Scientist: A loop phenylalanine, flanked by proline and leucine, marks this site on a bacterial SMODS-associated and fused to various effectors domain-containing protein.

The target sequence is: MISNLCTASGKIYEIGKLVPSHHQYVDRLYQFDYVPDELSGCLHIKTHGDDKMINEDEVCFSFDSDQDIDVFILYPDKQPFLPKWLIEFERKRMNVTRMDSMASNLKGYFSIYKKQYKKGPVVLFGNSPSSMLAQNWYVETKGANYCMYSVCIKPAIDERF

The starting minibinder, 68 residues long, is: PSFDDLPPEDRELLRLRIARVREYAGKSEKILRKVMDYALDAGANILSENGRAVQREAFAAILEAARQ

Structure prediction before any mutation:
Amino acid sequence: MISNLCTASGKIYEIGKLVPSHHQYVDRLYQFDYVPDELSGCLHIKTHGDDKMINEDEVCFSFDSDQDIDVFILYPDKQPFLPKWLIEFERKRMNVTRMDSMASNLKGYFSIYKKQYKKGPVVLFGNSPSSMLAQNWYVETKGANYCMYSVCIKPAIDERF
Amino acid sequence: PSFDDLPPEDRELLRLRIARVREYAGKSEKILRKVMDYALDAGANILSENGRAVQREAFAAILEAARQ
Repeated sequence: MISNLCTASGKIYEIGKLVPSHHQYVDRLYQFDYVPDELSGCLHIKTHGDDKMINEDEVCFSFDSDQDIDVFILYPDKQPFLPKWLIEFERKRMNVTRMDSMASNLKGYFSIYKKQYKKGPVVLFGNSPSSMLAQNWYVETKGANYCMYSVCIKPAIDERF
Repeated sequence: PSFDDLPPEDRELLRLRIARVREYAGKSEKILRKVMDYALDAGANILSENGRAVQREAFAAILEAARQ
């Protein structure tokens, strides 16, 4: 479905499936908790949590698609505002959660943003807002509550009749 | 509900969200409303009931001011 995955950081993103109990990131132990049936088993591009500070105006990673696809970005609700490039995506009325703490049963909530891409190159941008607000928030929280978005994809549905 | 009466975590998150939304006050109303709608949806999962009410009131005030 996808090929030529290249990251700005030089890290290797892995391919998996979006299902409960699977790891959300290559470099973290967080696991998905709730996945909506609509997205269950979708191809998951497993990102690196260490890429969370790549700027919204910079390329984060790219790949080639061999068909028209729907790209779903799972963006953390706790980050105060979403990157500018996600404003062009359609927010879906569903969420993915992860287990943040088993001991206290804390969940991390992720809103889902969808965009259809034609066959060919897909370019996705950085996780972090470029404003002084984002830098101040990073310093104030020492990076706490900052987390990287997740990506899943599905073949696009042809809605023409 | 008053902003000052909110839990500390809600106050910190809301301060940043409100400031971010204000950055769009000079843009088209369509863009401003979309950014507000997305922030409201995200807030539903992470803010207290009072925090969500304060967020709605703050966004309504920003929208009113932008229309002037």

Colleague: That residue is the target's Phe81, and binder helices 1 and 2 meet its loop. All the structures and binding effects here are computed estimates that only experiments could confirm.

Scientist: What does the first step, Ala39→Leu in binder helix 2, do?

Colleague: It brings a large predicted loss. Ala39 has no steady target contact, and the leucine variant cannot be placed reliably. The larger side chain may not fit these surroundings.

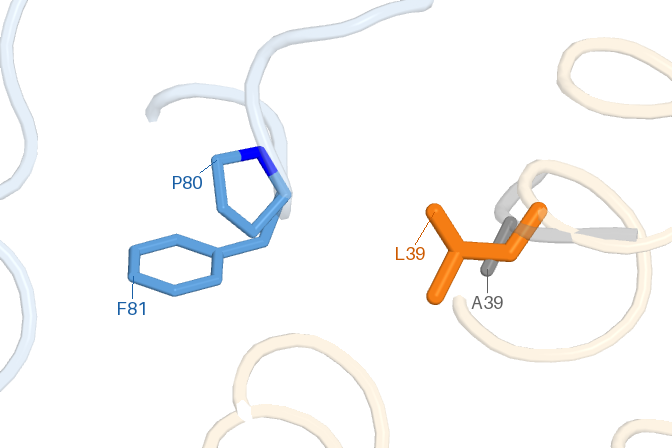
Ala39→Leu overlaid on the earlier pose near Pro80 and Phe81, with the old side chain gray, the new one orange and target residues blue. Throughout, dashed lines are the polar contacts of just the one model drawn; the text counts only contacts that most of the models share.

Scientist: And Lys34→Asn, in the same helix?

Colleague: Predicted affinity decreases sharply. Lys34 lies against the target's Ile87 and hydrogen-bonds to its backbone. Asparagine is probably too short to do both, though its placement is uncertain.

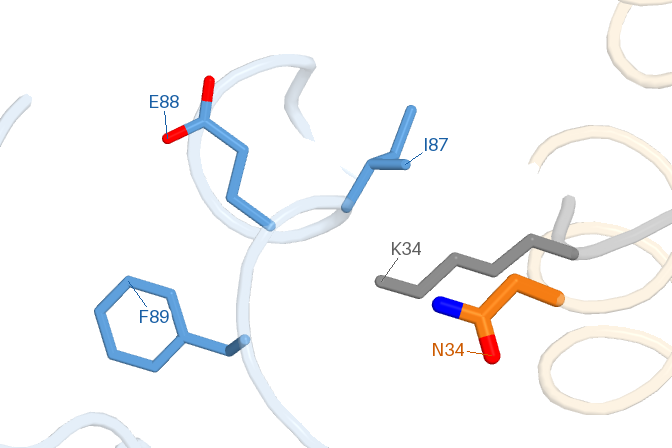
Lys34→Asn beside target Ile87, Glu88 and Phe89.

Scientist: What about Tyr38→Gly?

Colleague: That is predicted to be harmful. Tyr38 rests against target Leu82, Arg91 and Tyr113 and hydrogen-bonds to the backbones of Phe89 and Arg91. Glycine offers neither ring nor hydroxyl, and no dependable complex emerges.

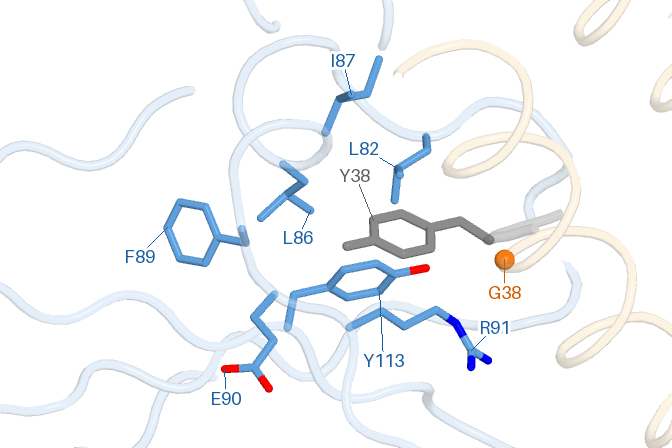
Tyr38→Gly among target Leu82, Phe89, Arg91 and Tyr113.

Scientist: How does Leu16→Gln + Arg20→Lys fare in helix 1?

Colleague: It gives a predicted loss. Leu16 contacts target Pro80 and Trp137, while Arg20 touches Phe81 and forms a salt bridge with Glu56. Added polarity at 16 or shorter reach at 20 could be responsible, but the new geometry is unclear.

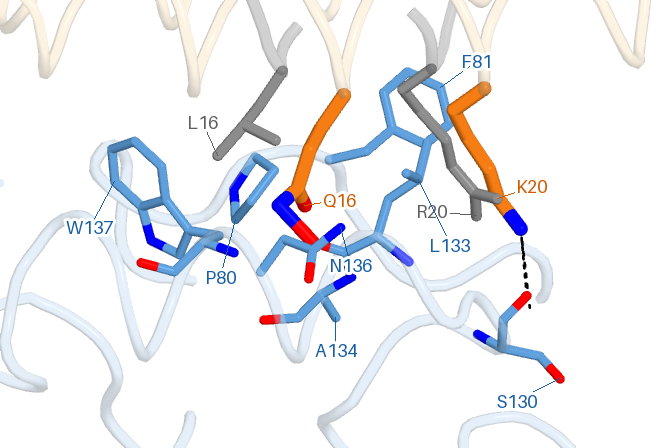
Leu16→Gln + Arg20→Lys near target Pro80, Phe81 and Trp137.

Scientist: And Glu12→Arg + Arg20→Phe?

Colleague: Predicted affinity increases, and this becomes the current lead. Phe20 gives up the salt bridge but meets both Phe81 and Leu82 on the target, plausibly suiting that hydrophobic patch. Arg12 grazes target Trp137, as glutamate does, and also Asn145. Neither mutation can be credited alone.

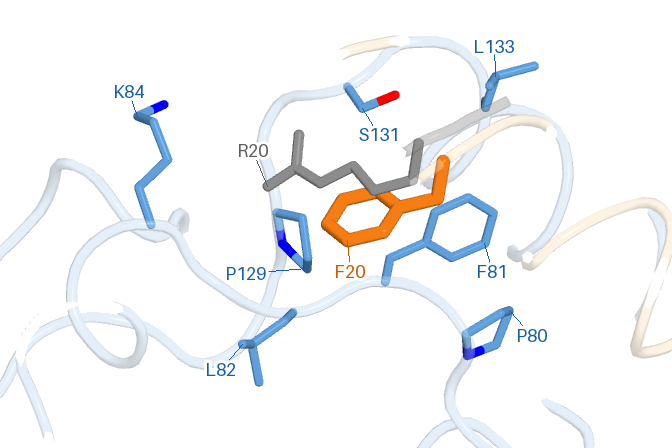
Arg20→Phe beside target Phe81 and Leu82.

Scientist: Back in helix 2, what does Asn45→Gly do?

Colleague: It causes a large predicted loss. In the current lead, Asn45 hydrogen-bonds to target Asp77 and Asn95 and leans on Tyr109. Glycine has no side chain for those jobs, and the binder's position becomes uncertain.

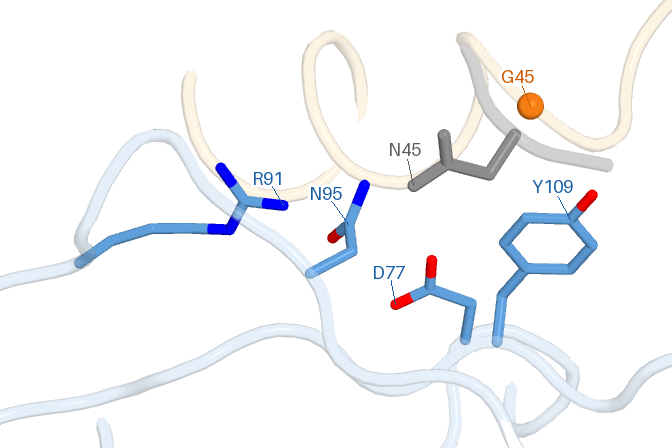
Asn45→Gly near target Asp77, Asn95 and Tyr109.

Scientist: What about Ala19→Trp in helix 1?

Colleague: Predicted affinity is about unchanged, so Ala19 stays. Both residues touch target Leu133. Binder Arg17 gains a hydrogen bond to the target's Gln79 backbone, while binder Glu23 loses its bond to Ser131 and Asn45 loses its bonds to Asp77 and Asn95. These shifts may offset any benefit from the ring.

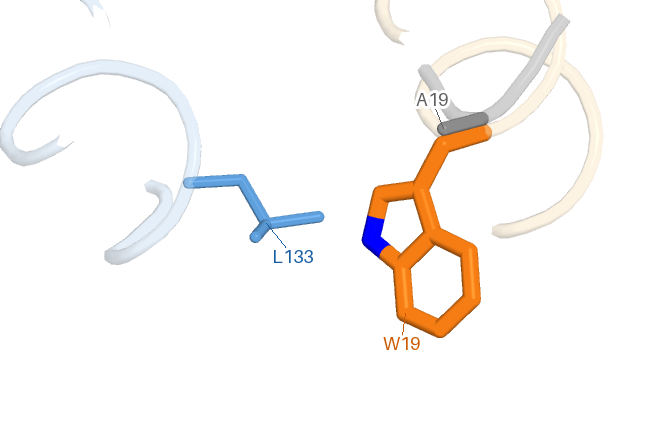
Ala19→Trp beside target Leu133.

Scientist: And Lys34→Leu + Asp41→Gln?

Colleague: The pair is predicted to be very harmful, leaving no trustworthy arrangement. Leucine cannot make lysine's hydrogen bond to target Ile87. Asp41 sits against target Arg91 and forms a salt bridge with Arg93, which neutral glutamine cannot. Either change could matter.

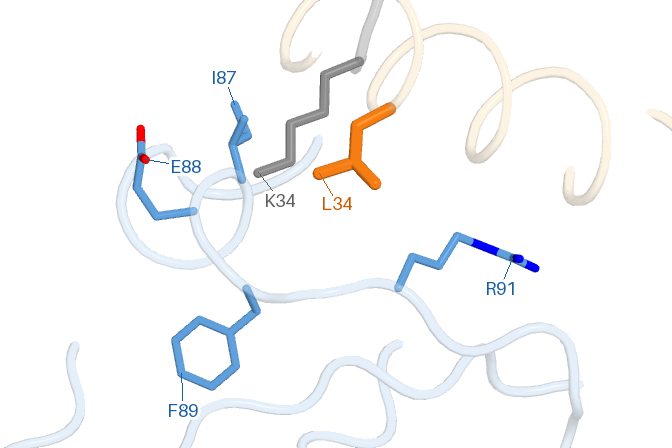
Lys34→Leu near target Ile87 and Phe89.

Scientist: What happens with Asn45→Ile?

Colleague: Predicted affinity decreases. Isoleucine keeps the contact with target Tyr109 but drops the hydrogen bonds, and binder Asp41 stops leaning on target Arg91. Packing alone seems a poor substitute for the amide.

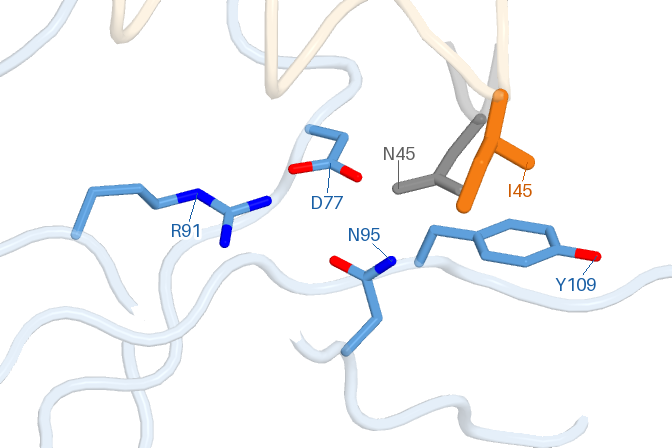
Asn45→Ile near target Asp77, Asn95 and Tyr109.

Scientist: How about Arg17→Ala in helix 1?

Colleague: It is a predicted gain and joins the current lead. Arg17 hydrogen-bonds to the target's Asp77 backbone and presses on Pro80, whereas alanine only brushes Pro80. Binder Leu13 now reaches target Lys78 and Phe20 reaches Leu133, though Leu16 leaves Phe81. Removing bulk may let the helix settle differently.

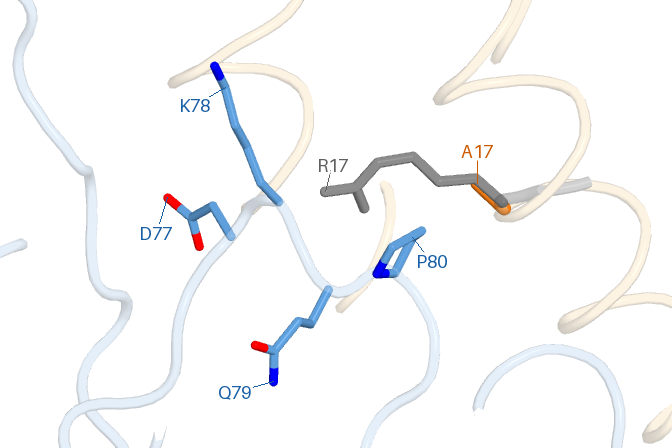
Arg17→Ala beside target Asp77 through Pro80.

Scientist: And Glu9→Ala, earlier in that helix?

Colleague: That is predicted to be harmful. The salt bridge to target Lys78 disappears. New contacts from binder Arg12 to target Glu140 and from Leu13 to Pro80 apparently do not compensate.

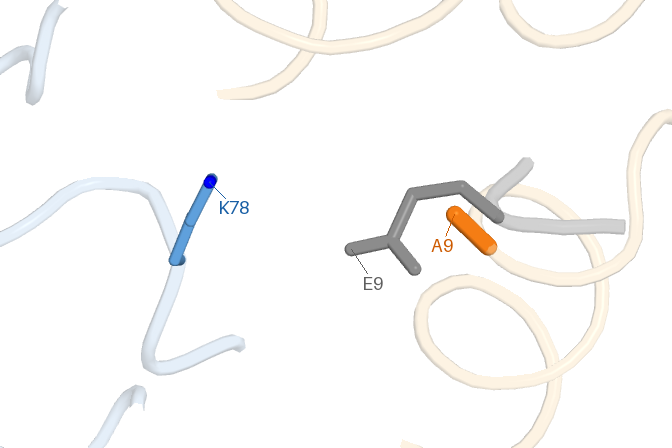
Glu9→Ala beside target Lys78.

Scientist: What does Ala53→Arg do in helix 3?

Colleague: Predicted affinity decreases, although neither residue steadily touches the target. Binder Glu9 loses its salt bridge to target Lys78, but the contacts do not explain why.

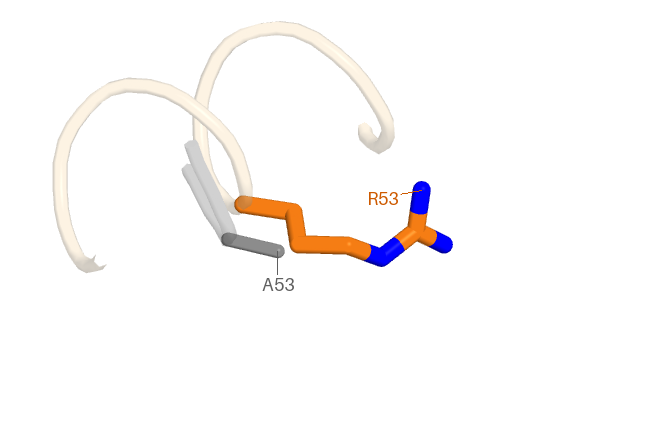
Ala53→Arg, with no target residue close enough to draw.

Scientist: And Ala42→Ser in helix 2?

Colleague: It is predicted to be harmless, with no real gain, so Ala42 stays. Serine remains against target Asp77 and adds a hydrogen bond to it. Binder Leu13 picks up target Pro80, while Phe20 leaves Ser131. Either small side chain seems to fit.

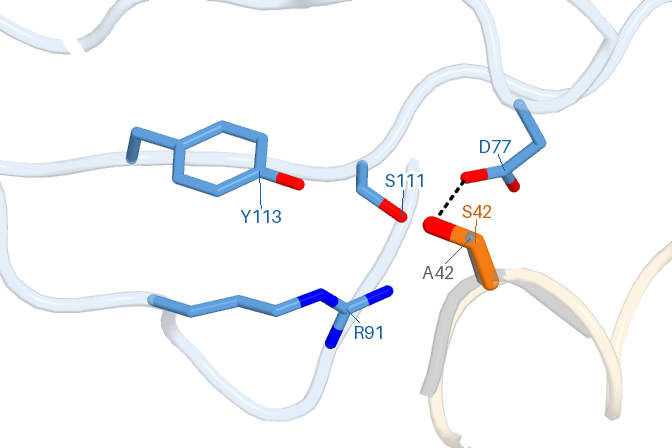
Ala42→Ser near target Asp77, Ser111 and Tyr113.

Scientist: What does Ala39→Leu do in the current lead?

Colleague: Here it is predicted to be helpful and is carried forward. Unlike alanine, leucine reaches target Pro80, Phe81 and Leu82. Binder Leu13 also gains Pro80, though Asn45 loses its bond to target Asn95. The same mutation gives a large predicted loss in the starting design, so Arg12, Ala17 or Phe20, alone or together, presumably lets it fit.

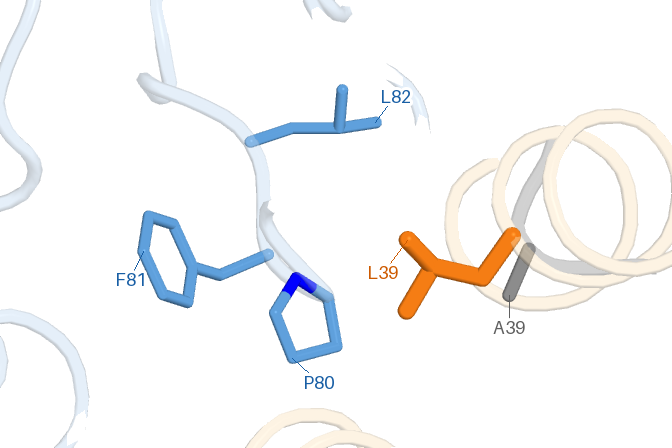
Ala39→Leu beside target Pro80, Phe81 and Leu82.

Scientist: What about Glu9→Tyr?

Colleague: It yields a predicted loss. Glu9 now only skims target Asn145, and tyrosine only skims Lys78, so contacts explain little. Since alanine also fares worse, negative charge near that lysine may matter.

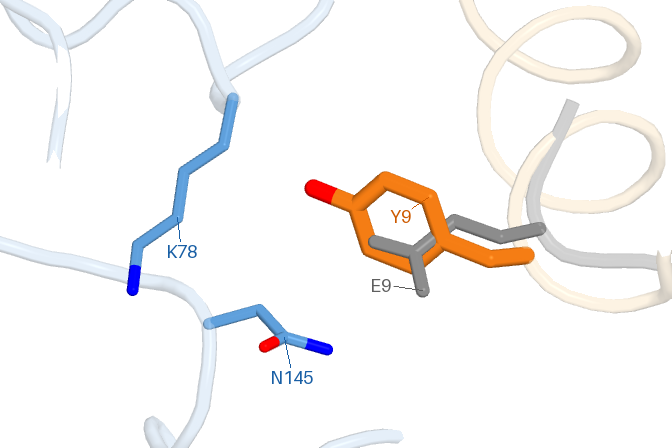
Glu9→Tyr near target Lys78 and Asn145.

Scientist: How does the step Leu13→Lys + Ile46→Ser go?

Colleague: Predicted affinity decreases. Leu13 touches target Lys78, Pro80 and Trp137, but lysine keeps only Trp137. Ser46 trades isoleucine's packing against target Asp77 and Lys78 for a hydrogen bond to the Asp77 backbone. Lost packing at either position could be the cause, even though binder Phe20 gains target Pro129.

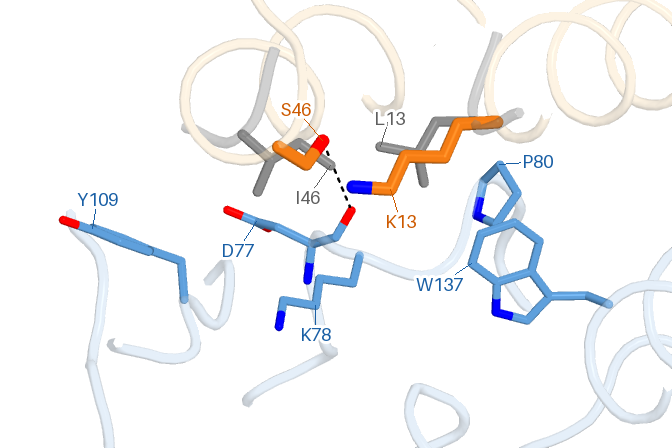
Leu13→Lys + Ile46→Ser near target Asp77, Lys78, Pro80 and Trp137.

Scientist: And Ala17→Met + Ile46→His?

Colleague: The predicted loss is large, with no reliable docking. Methionine restores bulk beside target Pro80, and histidine puts a polar ring where isoleucine meets Asp77 and Lys78. Either might crowd that loop.

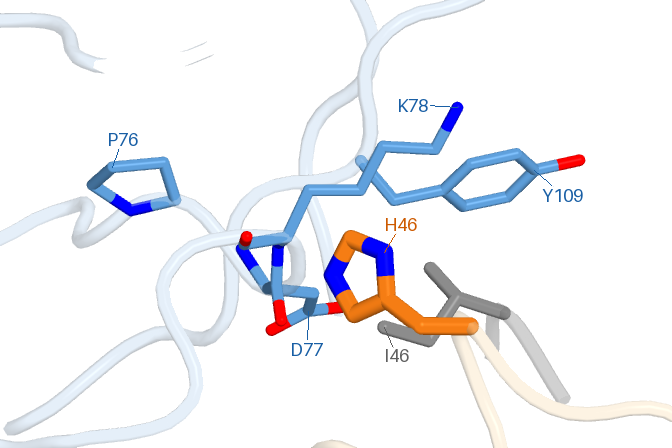
Ile46→His overlaid on the earlier pose near target Asp77 and Lys78.

Scientist: What about Asn45→Tyr?

Colleague: Predicted affinity decreases steeply. Asn45 hydrogen-bonds to target Asp77 and nestles against it and Tyr109. The variant's placement is unresolved, but together with glycine and isoleucine, tyrosine suggests this position needs a compact polar group.

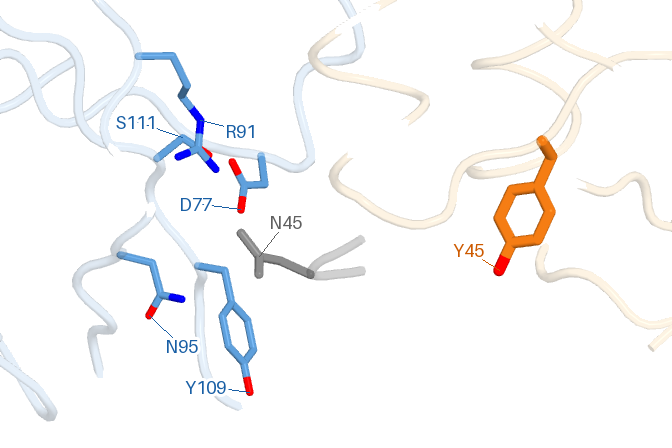
Asn45→Tyr overlaid on the earlier pose near target Asp77 and Tyr109.

Scientist: And Leu16→Arg + Ala42→Leu?

Colleague: That is predicted to be very harmful, and no convincing complex results. Arginine brings charge where Leu16 meets target Pro80 and Trp137, while leucine brings nonpolar bulk where Ala42 meets Asp77. Their effects cannot be separated.

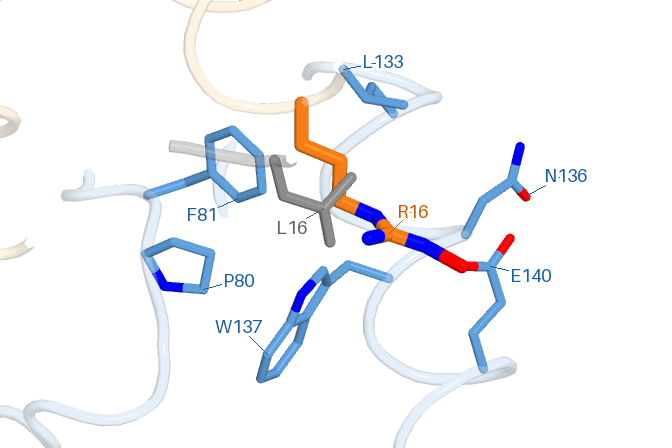
Leu16→Arg near target Pro80, Phe81 and Trp137.

Scientist: Which design ranks best overall?

Colleague: The one carrying Glu12→Arg + Arg17→Ala + Arg20→Phe + Ala39→Leu, with a large predicted gain over the start and a confidently modelled interface.

Its sequence is: PSFDDLPPEDRRLLRLAIAFVREYAGKSEKILRKVMDYLLDAGANILSENGRAVQREAFAAILEAARQ

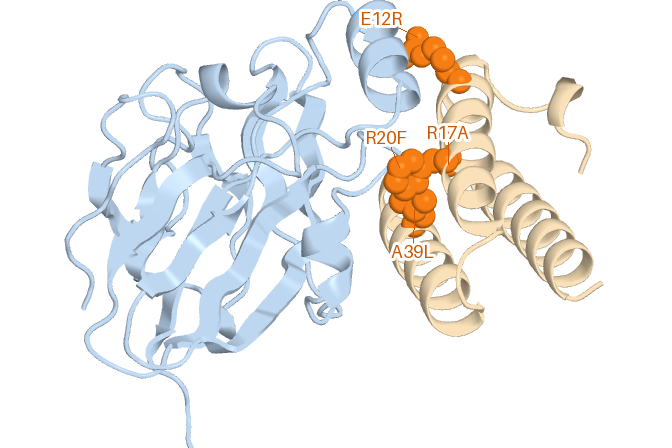
The whole final complex, with the target pale blue, the binder pale orange and side chains that differ from the start as orange spheres.

Scientist: So what does this target want from a binder?

Colleague: The predictions favor hydrophobic coverage of target Pro80, Phe81, Leu82 and Trp137, supplied by binder Leu13, Leu16, Phe20 and Leu39, with a small residue at 17. Leu39 depends on context, helping only once the other three mutations are present.

Along helix 2, they favor Lys34 and Tyr38 for packing and hydrogen bonds to the target backbone. Facing target Asp77, they favor alanine or serine at 42, asparagine at 45 and probably isoleucine at 46. Binder Glu9 and Ala53 are best kept.

They argue against shortening 34 or 38 or replacing the amide at 45. Less certainly, because the evidence comes from paired mutations, they also disfavor polar residues at 13, 16 or 46 and bulk at 42.